The target is the bacterial UPF0235 protein GX659_03485, or possibly one domain of it.

Target sequence: MDLNFRKTSDGIVLNCRVTPRAKKSAIKGERLGVLQVALNAPPVDGKANEELIRLLSKSTGIPKSRILIIKGLAGRDKSVLFQGVTEKDLVFK

Starting nanobody, numbered sequentially along its chain: QVQLVESGGGLVQPGRSLRLSCAASGYSFSDLAMAWYRQAPGKQRELVASIVLSFPAEYADSVKGRFTISRDNGKNTVYLQMNSLKPEDTAVYYCNVDGREYWGQGTQVTVSS

Predicted complex (target, then binder):
């Protein structure tokens, strides 16, 4: 995938676009450097955000406690920090 | 294990200010995203403000310029300064960890003459 990573002192930030209420949670690929993510979760009470973190953790092997949504908590366009990692550590299976 | 306790709510007249506090225990929240949500009767809980590490705070459009989120990592506490309160700000305010299941008990804010 050709993702736009941003290096920060706290780790690696990437942007993603989420589609809630999907039949199955899956990483759908990349569009213009933005990760495309389907979530089997409703967009209420933080459930979609929690499912996003779970899916990203599963896909990368990075613990959930190091995956933070830094922008777009209420929106479909999100910026996600993978804390304490480098590009070499950020591999999607 | 994470416990969140909101305080500082109350009944105030329009145009007045309140400062909400959220004390966290059972976890070091310097590694967490903290957010304030609110829920008015019959409505869905909505994001009000969030603060993550040293990144710029995020605010709902309806509160920009009036509300300020801040935190004191030494006291494991997050604050919401609410200025120029309006009747539409009436809600139960909840503090939350990164949109996860760790919700506080909530504190009622009522803005009415």
């Amino acid at each position: 995938m050709d993702l736009n990573f941003r290096k920060t002192s706290d780790g690696i930030v990437l942007n993603c676009r989420v589609t809630p209420r999907a039949k199955k949670s899956a990483i759908k690929g990349e569009r213009l450097g933005v990760l495309q993510v389907a979530l089997n979760a409703p967009p209420v009470d933080g459930k979609a955000n929690e499912e996003l973190i779970r899916l990203l953790s599963k896909s990368t092997g990075i613990p959930k406690s190091r995956i933070l949504i830094i922008k777009g908590l209420a929106g479909r366009d999100k910026s996600v920090l993978f804390q304490g990692v480098t590009e070499k550590d950020l591999v999607f299976k | 294990q994470v416990q969140l306790v909101e305080s500082g709510g109350g009944l105030v007249q329009p145009g007045r200010s309140l400062r909400l506090s959220c004390a966290a225990s059972g976890y070091s929240f310097s590694d967490l995203a903290m957010a304030w949500y609110r829920q008015a009767p019959g409505k869905q809980r909505e994001l009000v403000a969030s603060i993550v590490l040293s990144f710029p705070a995020e605010y709902a459009d309806s509160v920009k310029g009036r509300f300020t989120i801040s935190r004191d990592n030494g006291k494991n506490t997050v604050y919401l300064q609410m200025n120029s309160l309006k009747p539409e700000d009436t809600a139960v305010y909840y503090c939350n960890v990164d949109g996860r299941e760790y919700w506080g008990q909530g504190t009622q804010v009522t803005v009415s003459s």

All structures and binding changes described here are computed predictions, not measurements.

Is L53Y in the nanobody likely to hurt the interaction with the target? Yes, it is predicted to hurt. Leu53, in CDR2, rests against the target's Asp10 and Leu68. With tyrosine there, the complex cannot be modelled reliably. A longer, rigid ring may fit this spot poorly, and the starting design remains the best design so far.

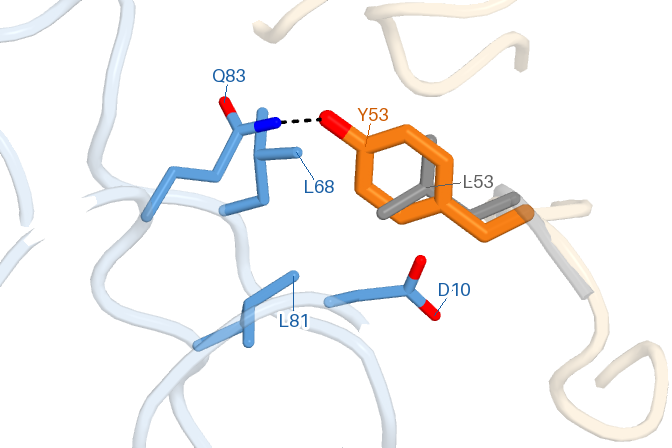
L53Y near the target's Asp10, Leu68, Leu81 and Gln83, with the old side chain in gray, the new one in orange and target residues in blue. These views use one predicted model apiece and draw its polar contacts as dashes; only those that persist from model to model count as bonds in the text.

Does A35T/E58Q reduce the binder's predicted affinity? No, it seems steady. In CDR2, Glu58 lies against the target's Lys71 and hydrogen-bonds to the backbone of Gly72. Gln58 keeps both contacts and adds backbone bonds to Ile70 and Leu73. In CDR1, Thr35 grazes the target's Leu73, where alanine had no lasting contact. The negative charge at 58 appears dispensable, at least in this pairing, but neither change is kept.

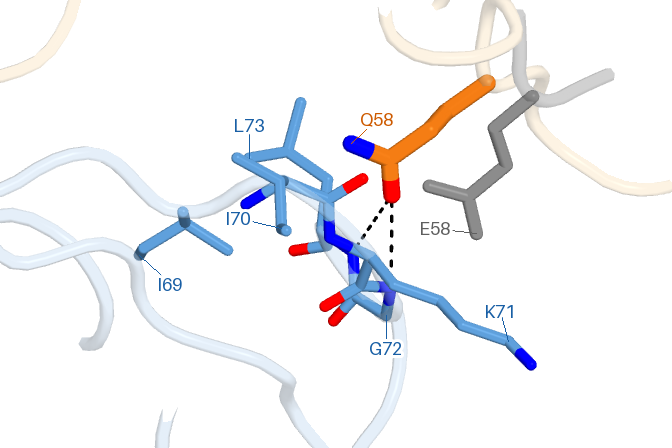
E58Q beside the target's stretch from Ile69 to Leu73.

Gain, loss or no change from E58W? A predicted loss. Glu58's contacts with the target's Lys71 and Gly72 give way to an uncertain binding position. Tryptophan is much bulkier than glutamate or glutamine and probably cannot approach the target backbone as they do. Glu58 stays.

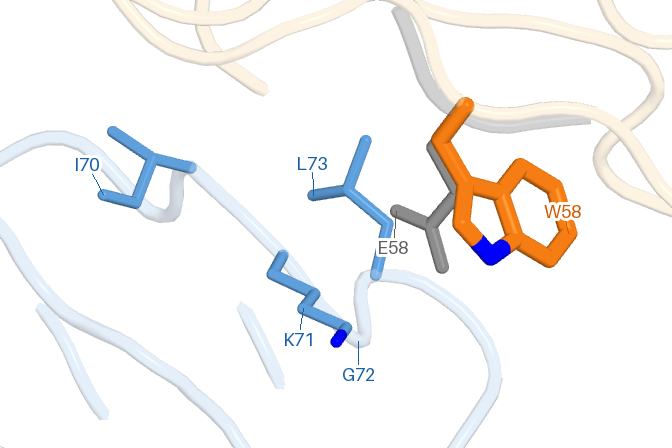
E58W, with the variant laid onto the earlier design's pose, near the target's Ile70, Lys71, Gly72 and Leu73.

Is binding gained or reduced with S50V/R100L? Reduced, the prediction says. Ser50 in CDR2 only brushes the target's Leu73, while Arg100 in CDR3 hydrogen-bonds to the backbone of its Lys64 and Ile67. Leucine's side chain cannot make such bonds, and branched valine needs more room than serine. The variant finds no dependable placement, so either could be responsible, and both are dropped.

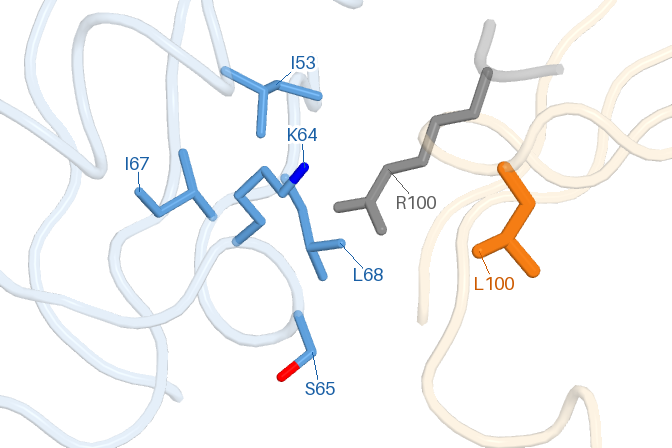
R100L near the target's Ile53, Lys64, Ser65, Ile67 and Leu68.

Any binding penalty from G99Q? None; the prediction is a bonus. Gly99 in CDR3 hardly reaches the target's Gly46. Glutamine lies against the target's Leu68 and Ile69 and hydrogen-bonds to the Ile69 backbone, while the binder's Leu32 also comes to rest on Leu68. A side chain with a nonpolar stem and a polar tip seems well suited to a strand that offers both greasy side chains and accessible backbone. This becomes the best design so far.

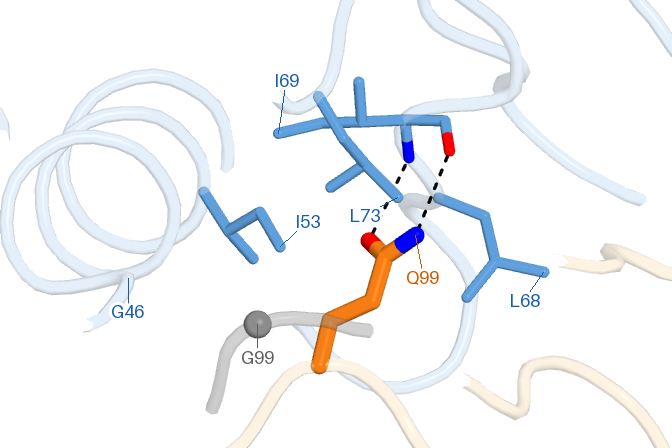
G99Q among the target's Gly46, Ile53, Leu68, Ile69 and Leu73.

Could you say whether D98N/E101P is likely to hurt the interaction? No, it is expected to help. In CDR3, Glu101 touches the target's Lys47 and Glu50, which puts negative charges close together. Pro101 still leans on Glu50, without that repulsion. Position 98 has no stable contact before or after. Removing acidic groups plausibly helps, and proline may stiffen the loop, though this round cannot divide the credit. Both changes join Gln99 in the best design so far.

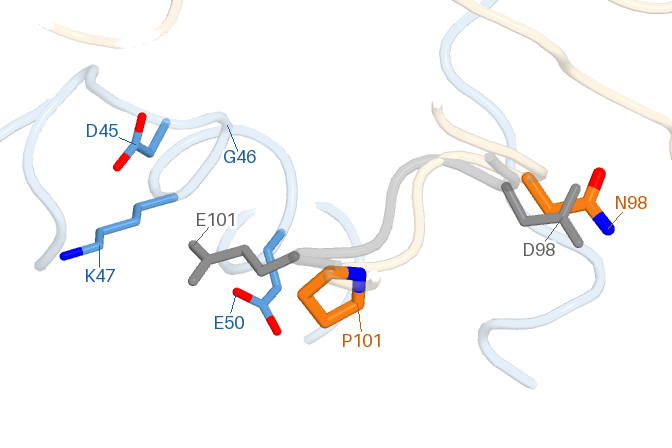
D98N/E101P near the target's Asp45, Gly46, Lys47 and Glu50.

Does L32T/F55G lower the modelled affinity? Yes, sharply. Leu32 in CDR1 covers part of the target's Leu68, and Phe55 in CDR2 covers its Ile70. Threonine is smaller and more polar than leucine, and glycine has no side chain at all. No convincing complex emerges, probably because too much hydrophobic contact with this strand is gone. The pair is discarded.

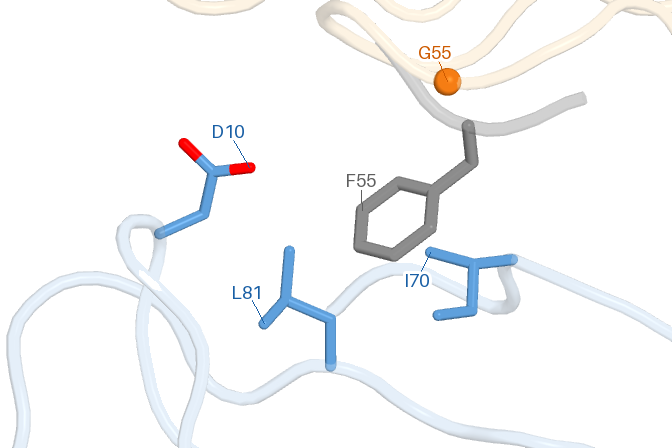
F55G near the target's Asp10, Ile70 and Leu81.

Gain, loss or no change from L32P/F55A? A large predicted loss. Pro32 gives up leucine's hold on the target's Leu68, and Ala55 only skims the Ile70 that phenylalanine covered. Both replacements are nonpolar, which suggests that size and shape matter here too, although the two effects cannot be separated. Leu32 and Phe55 stay.

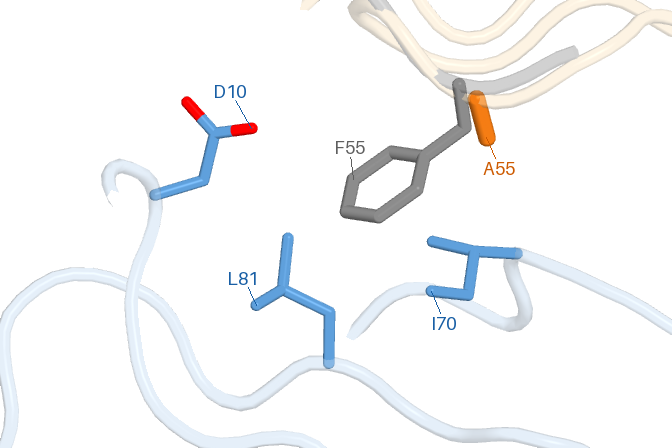
F55A near the target's Asp10, Ile70 and Leu81.

Is predicted binding gained or reduced with Q99A? Reduced. Alanine touches the target's Asn49 but loses glutamine's contact with Leu68 and Ile69, including the backbone hydrogen bond. Like the original glycine, it is probably too short, and it has no polar tip to offer. Gln99 is retained.

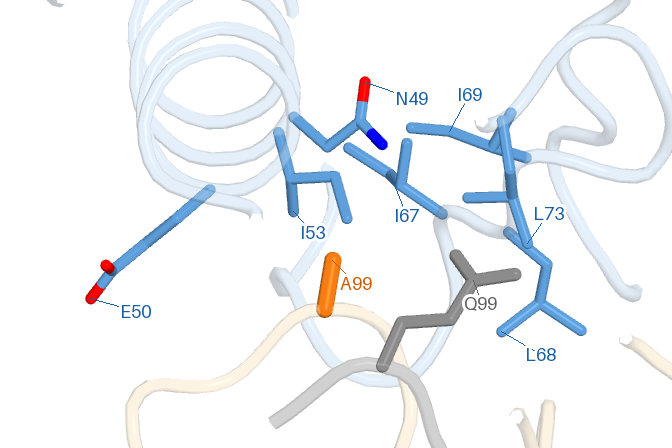
Q99A among the target's Asn49, Glu50, Ile53, Leu68, Ile69 and Leu73.

Any binding penalty from V52I/E58D? Yes, a heavy one is predicted. In CDR2, Val52 sits against the target's Leu68 and Ile70, while Glu58 meets Lys71 and now bonds to the backbone of both Gly72 and Leu73. Each change looks mild, adding a carbon at 52 and removing one at 58, yet together they leave the binder's position unresolved. The fit along this strand may be tight. Neither change is kept.

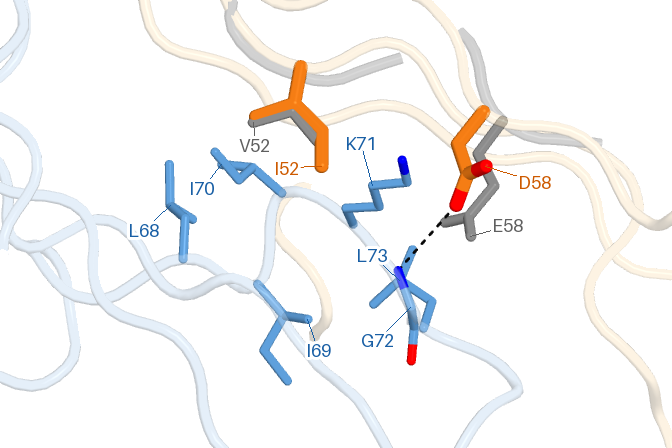
V52I/E58D along the target's stretch from Leu68 to Leu73.

Is A33L likely to harm the interaction? Yes, harm is predicted. Ala33 in CDR1 makes only glancing contact with the target's Leu68. Leucine reaches Leu73 instead, and the binder's Val52 loses its contact with Leu68. The added bulk seems to gain one hydrophobic contact by disturbing another, so alanine stays.

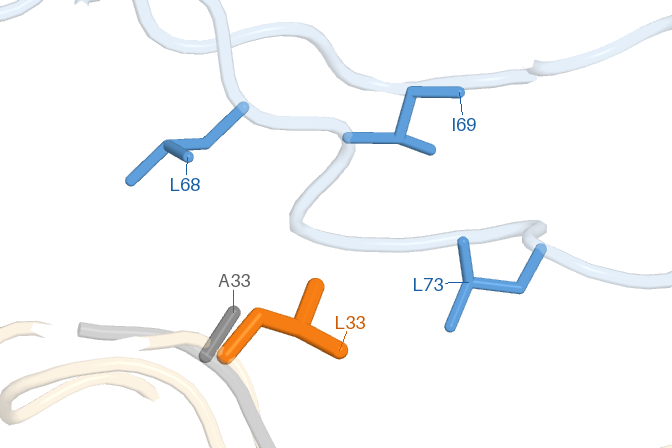
A33L near the target's Leu68, Ile69 and Leu73.

Does L32V/S54G reduce the computed affinity? Yes, it seems to fall. Val32 still meets the target's Leu68, while Gly54 in CDR2 loses serine's faint contact with Asp10. The neighbours are affected too: the binder's Val52 parts from Leu68, and its Leu53 from Asp10. A shorter side chain at 32 or a more flexible CDR2 could account for this slippage. The best design so far is unchanged.

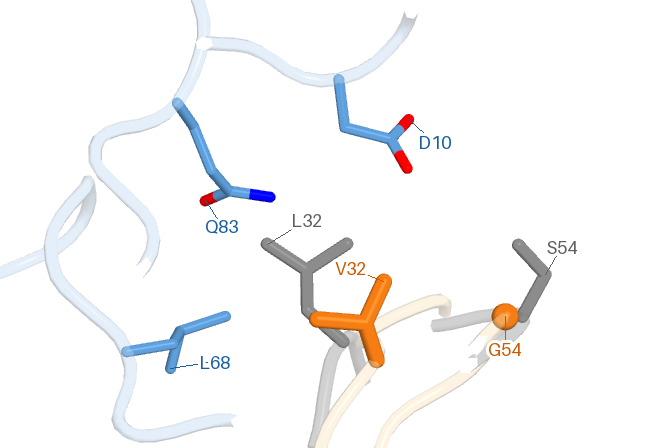
L32V/S54G near the target's Asp10, Leu68 and Gln83.

Gain, loss or no change from S50H/V52I? A steep loss in the prediction. His50 presses against the target's Ile70 and Leu73, where serine just grazed Leu73. Ile52 keeps valine's contact with Ile70 but loses Leu68. Enlarging both residues may crowd CDR2 against the strand. Both pairs containing Ile52 fare badly, though neither tests it alone, and Ser50 and Val52 remain.

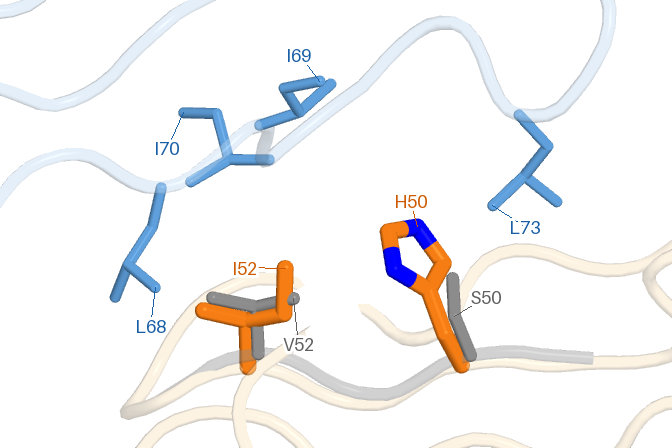
S50H/V52I beside the target's Leu68, Ile69, Ile70 and Leu73.

Is binding gained or reduced with E58D/Q99M? It is predicted to be reduced. Asp58 keeps glutamate's contacts with the target's Lys71, Gly72 and Leu73. Met99 leaves Leu68 and Ile69 for Asn49, Ile53 and Leu73, giving up the hydrogen bond, and the binder's Phe55 picks up the target's Val13. Methionine has glutamine's reach without its amide, which may explain the decline, but the shorter Asp58 could also contribute. Both are set aside.

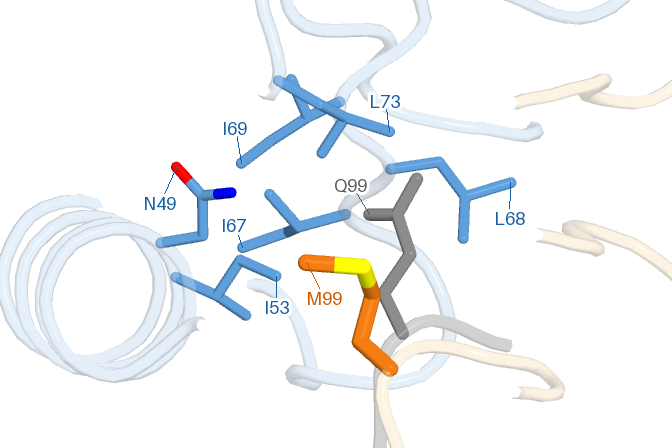
Q99M among the target's Asn49, Ile53, Leu68, Ile69 and Leu73.

Any binding penalty from D31T/R100Q? None; a bonus is predicted. Position 31 in CDR1 has no lasting target contact with either residue. Arg100 has by now lost its early hydrogen bonds, and Gln100 only brushes the target's Ile53 and Lys64. The larger shift is nearby: the binder's Asn98 now bonds to the backbone of Lys64 and Ile67, and its Gln99 leaves Leu68 and Ile69 to bond with Asn49. The benefit may come from this resettling of CDR3, though neither change can be credited alone. This is now the best design so far.

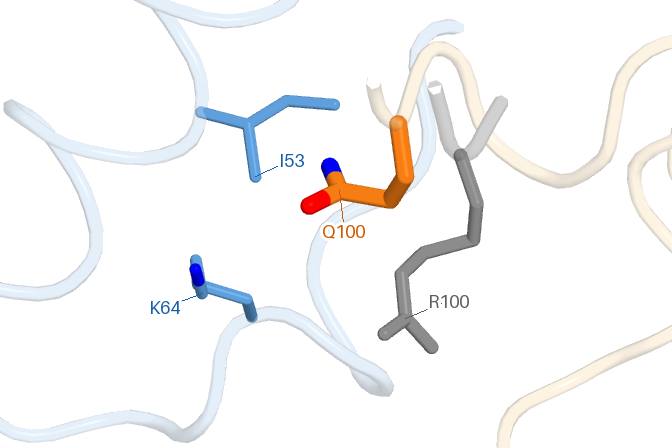
R100Q near the target's Ile53 and Lys64.

Could you say whether N98W is likely to hurt the interaction? Yes, it is expected to hurt badly. Trp98 lies on the target's Leu68 but forfeits asparagine's hydrogen bonds to the Lys64 and Ile67 backbone. The binder's Gln99 also loses both its bond and its packing with Asn49. A compact amide apparently holds this loop in an arrangement that a large ring cannot support. Asn98 stays.

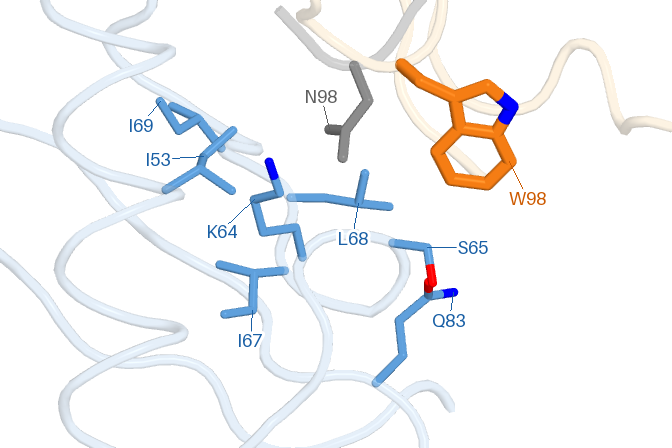
N98W near the target's Lys64, Ser65, Ile67, Leu68 and Ile69.

Does S30T/P101G weaken the predicted affinity? Yes, it appears to drop. Position 30 in CDR1 forms no stable contact either way, while Gly101 keeps little of proline's contact with the target's Glu50. The binder's Asn98 loses its backbone bonds, and its Gln99 gives up the bond to Asn49 and returns to Leu68 and Ile69. This fits the idea that proline braces CDR3, though Thr30 may play a part. Neither change is carried forward.

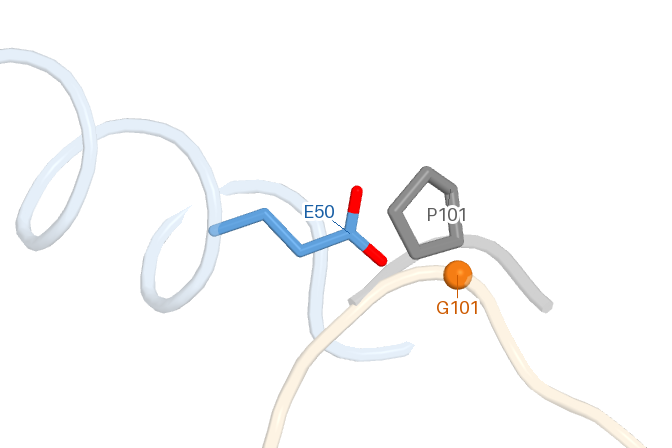
P101G beside the target's Glu50.

Gain, loss or no change from S50R/F55D? A severe predicted loss. Ser50's light touch on the target's Leu73 and Phe55's packing on Ile70 give way to a complex too uncertain to interpret. Both changes bring charge to a hydrophobic patch, where shedding water is likely to be costly, and arginine adds considerable bulk. The pair is rejected.

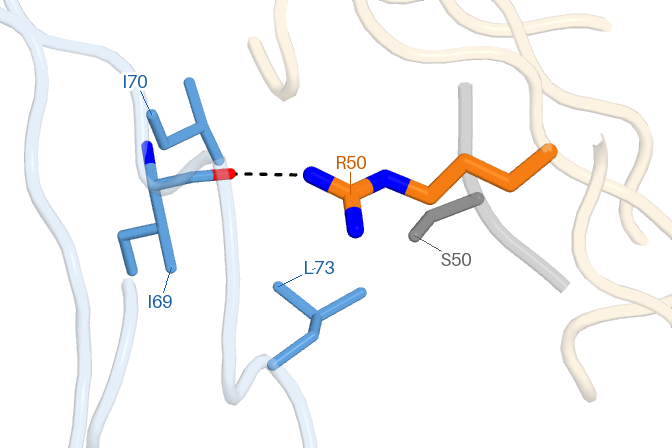
S50R near the target's Ile69, Ile70 and Leu73.

Is binding gained or reduced with S30G/F55P? Greatly reduced, according to the prediction. Ser30 has no regular target contact to lose, whereas proline at 55 removes the ring that covers the target's Ile70 and may distort CDR2. No reliable binding arrangement results. Every pair that replaces Phe55 does much worse, which points to that residue without isolating it. These changes are dropped as well.

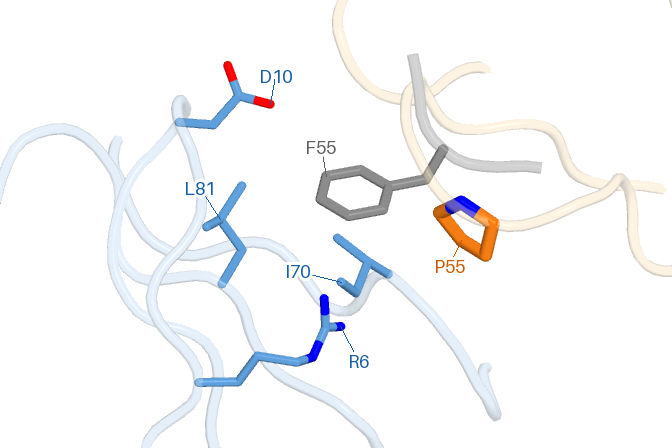
F55P near the target's Arg6, Asp10, Ile70 and Leu81.

The best design overall carries D31T/D98N/G99Q/R100Q/E101P. It is predicted to bind far better than the starting nanobody, although confidence in its modelled interface is only moderate.

Final sequence: QVQLVESGGGLVQPGRSLRLSCAASGYSFSTLAMAWYRQAPGKQRELVASIVLSFPAEYADSVKGRFTISRDNGKNTVYLQMNSLKPEDTAVYYCNVNQQPYWGQGTQVTVSS

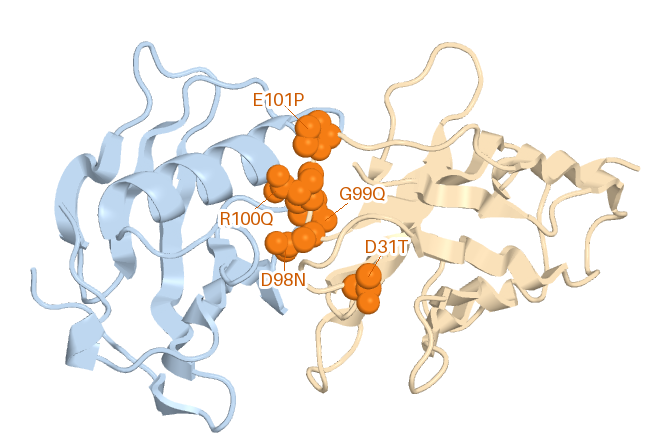
The whole final complex, with the target in pale blue, the binder in pale orange and the side chains that differ from the start as orange spheres.

Against this target, the predictions favor close-fitting hydrophobic cover for the stretch from Leu68 to Ala74. The binder supplies it with Val52 on Leu68 and Ile70, Leu53 on Leu68 and nearby Asp10, the aromatic Phe55 on Ile70, and framework Leu47 on Leu73 and Ala74. Position 58 suits a slender polar side chain, glutamate or apparently glutamine, that can lie along Lys71 and bond to the neighbouring backbone. The binder's Phe29, Gln44 and Arg45 also meet the target's Ser65, Val44 and Asp45, respectively, but go untested.

In CDR3, the predictions favor neutral side chains and a firm loop. Asn98 bonds to the target backbone at Lys64 and Ile67, Gln99 bonds to Asn49 while resting on Ile53 and Leu73, and Pro101 sits against Glu50, with glutamine preceding it at 100.

They disfavor bulky replacements at binder positions 33, 53, 58 and 98, and a very short side chain at 99. With less certainty, because the evidence comes from paired changes, they also argue against enlarging Ser50 or Val52, trimming Leu32 or Phe55, bringing charge onto the hydrophobic patch, and placing an acidic residue or a flexible glycine opposite the target's Glu50.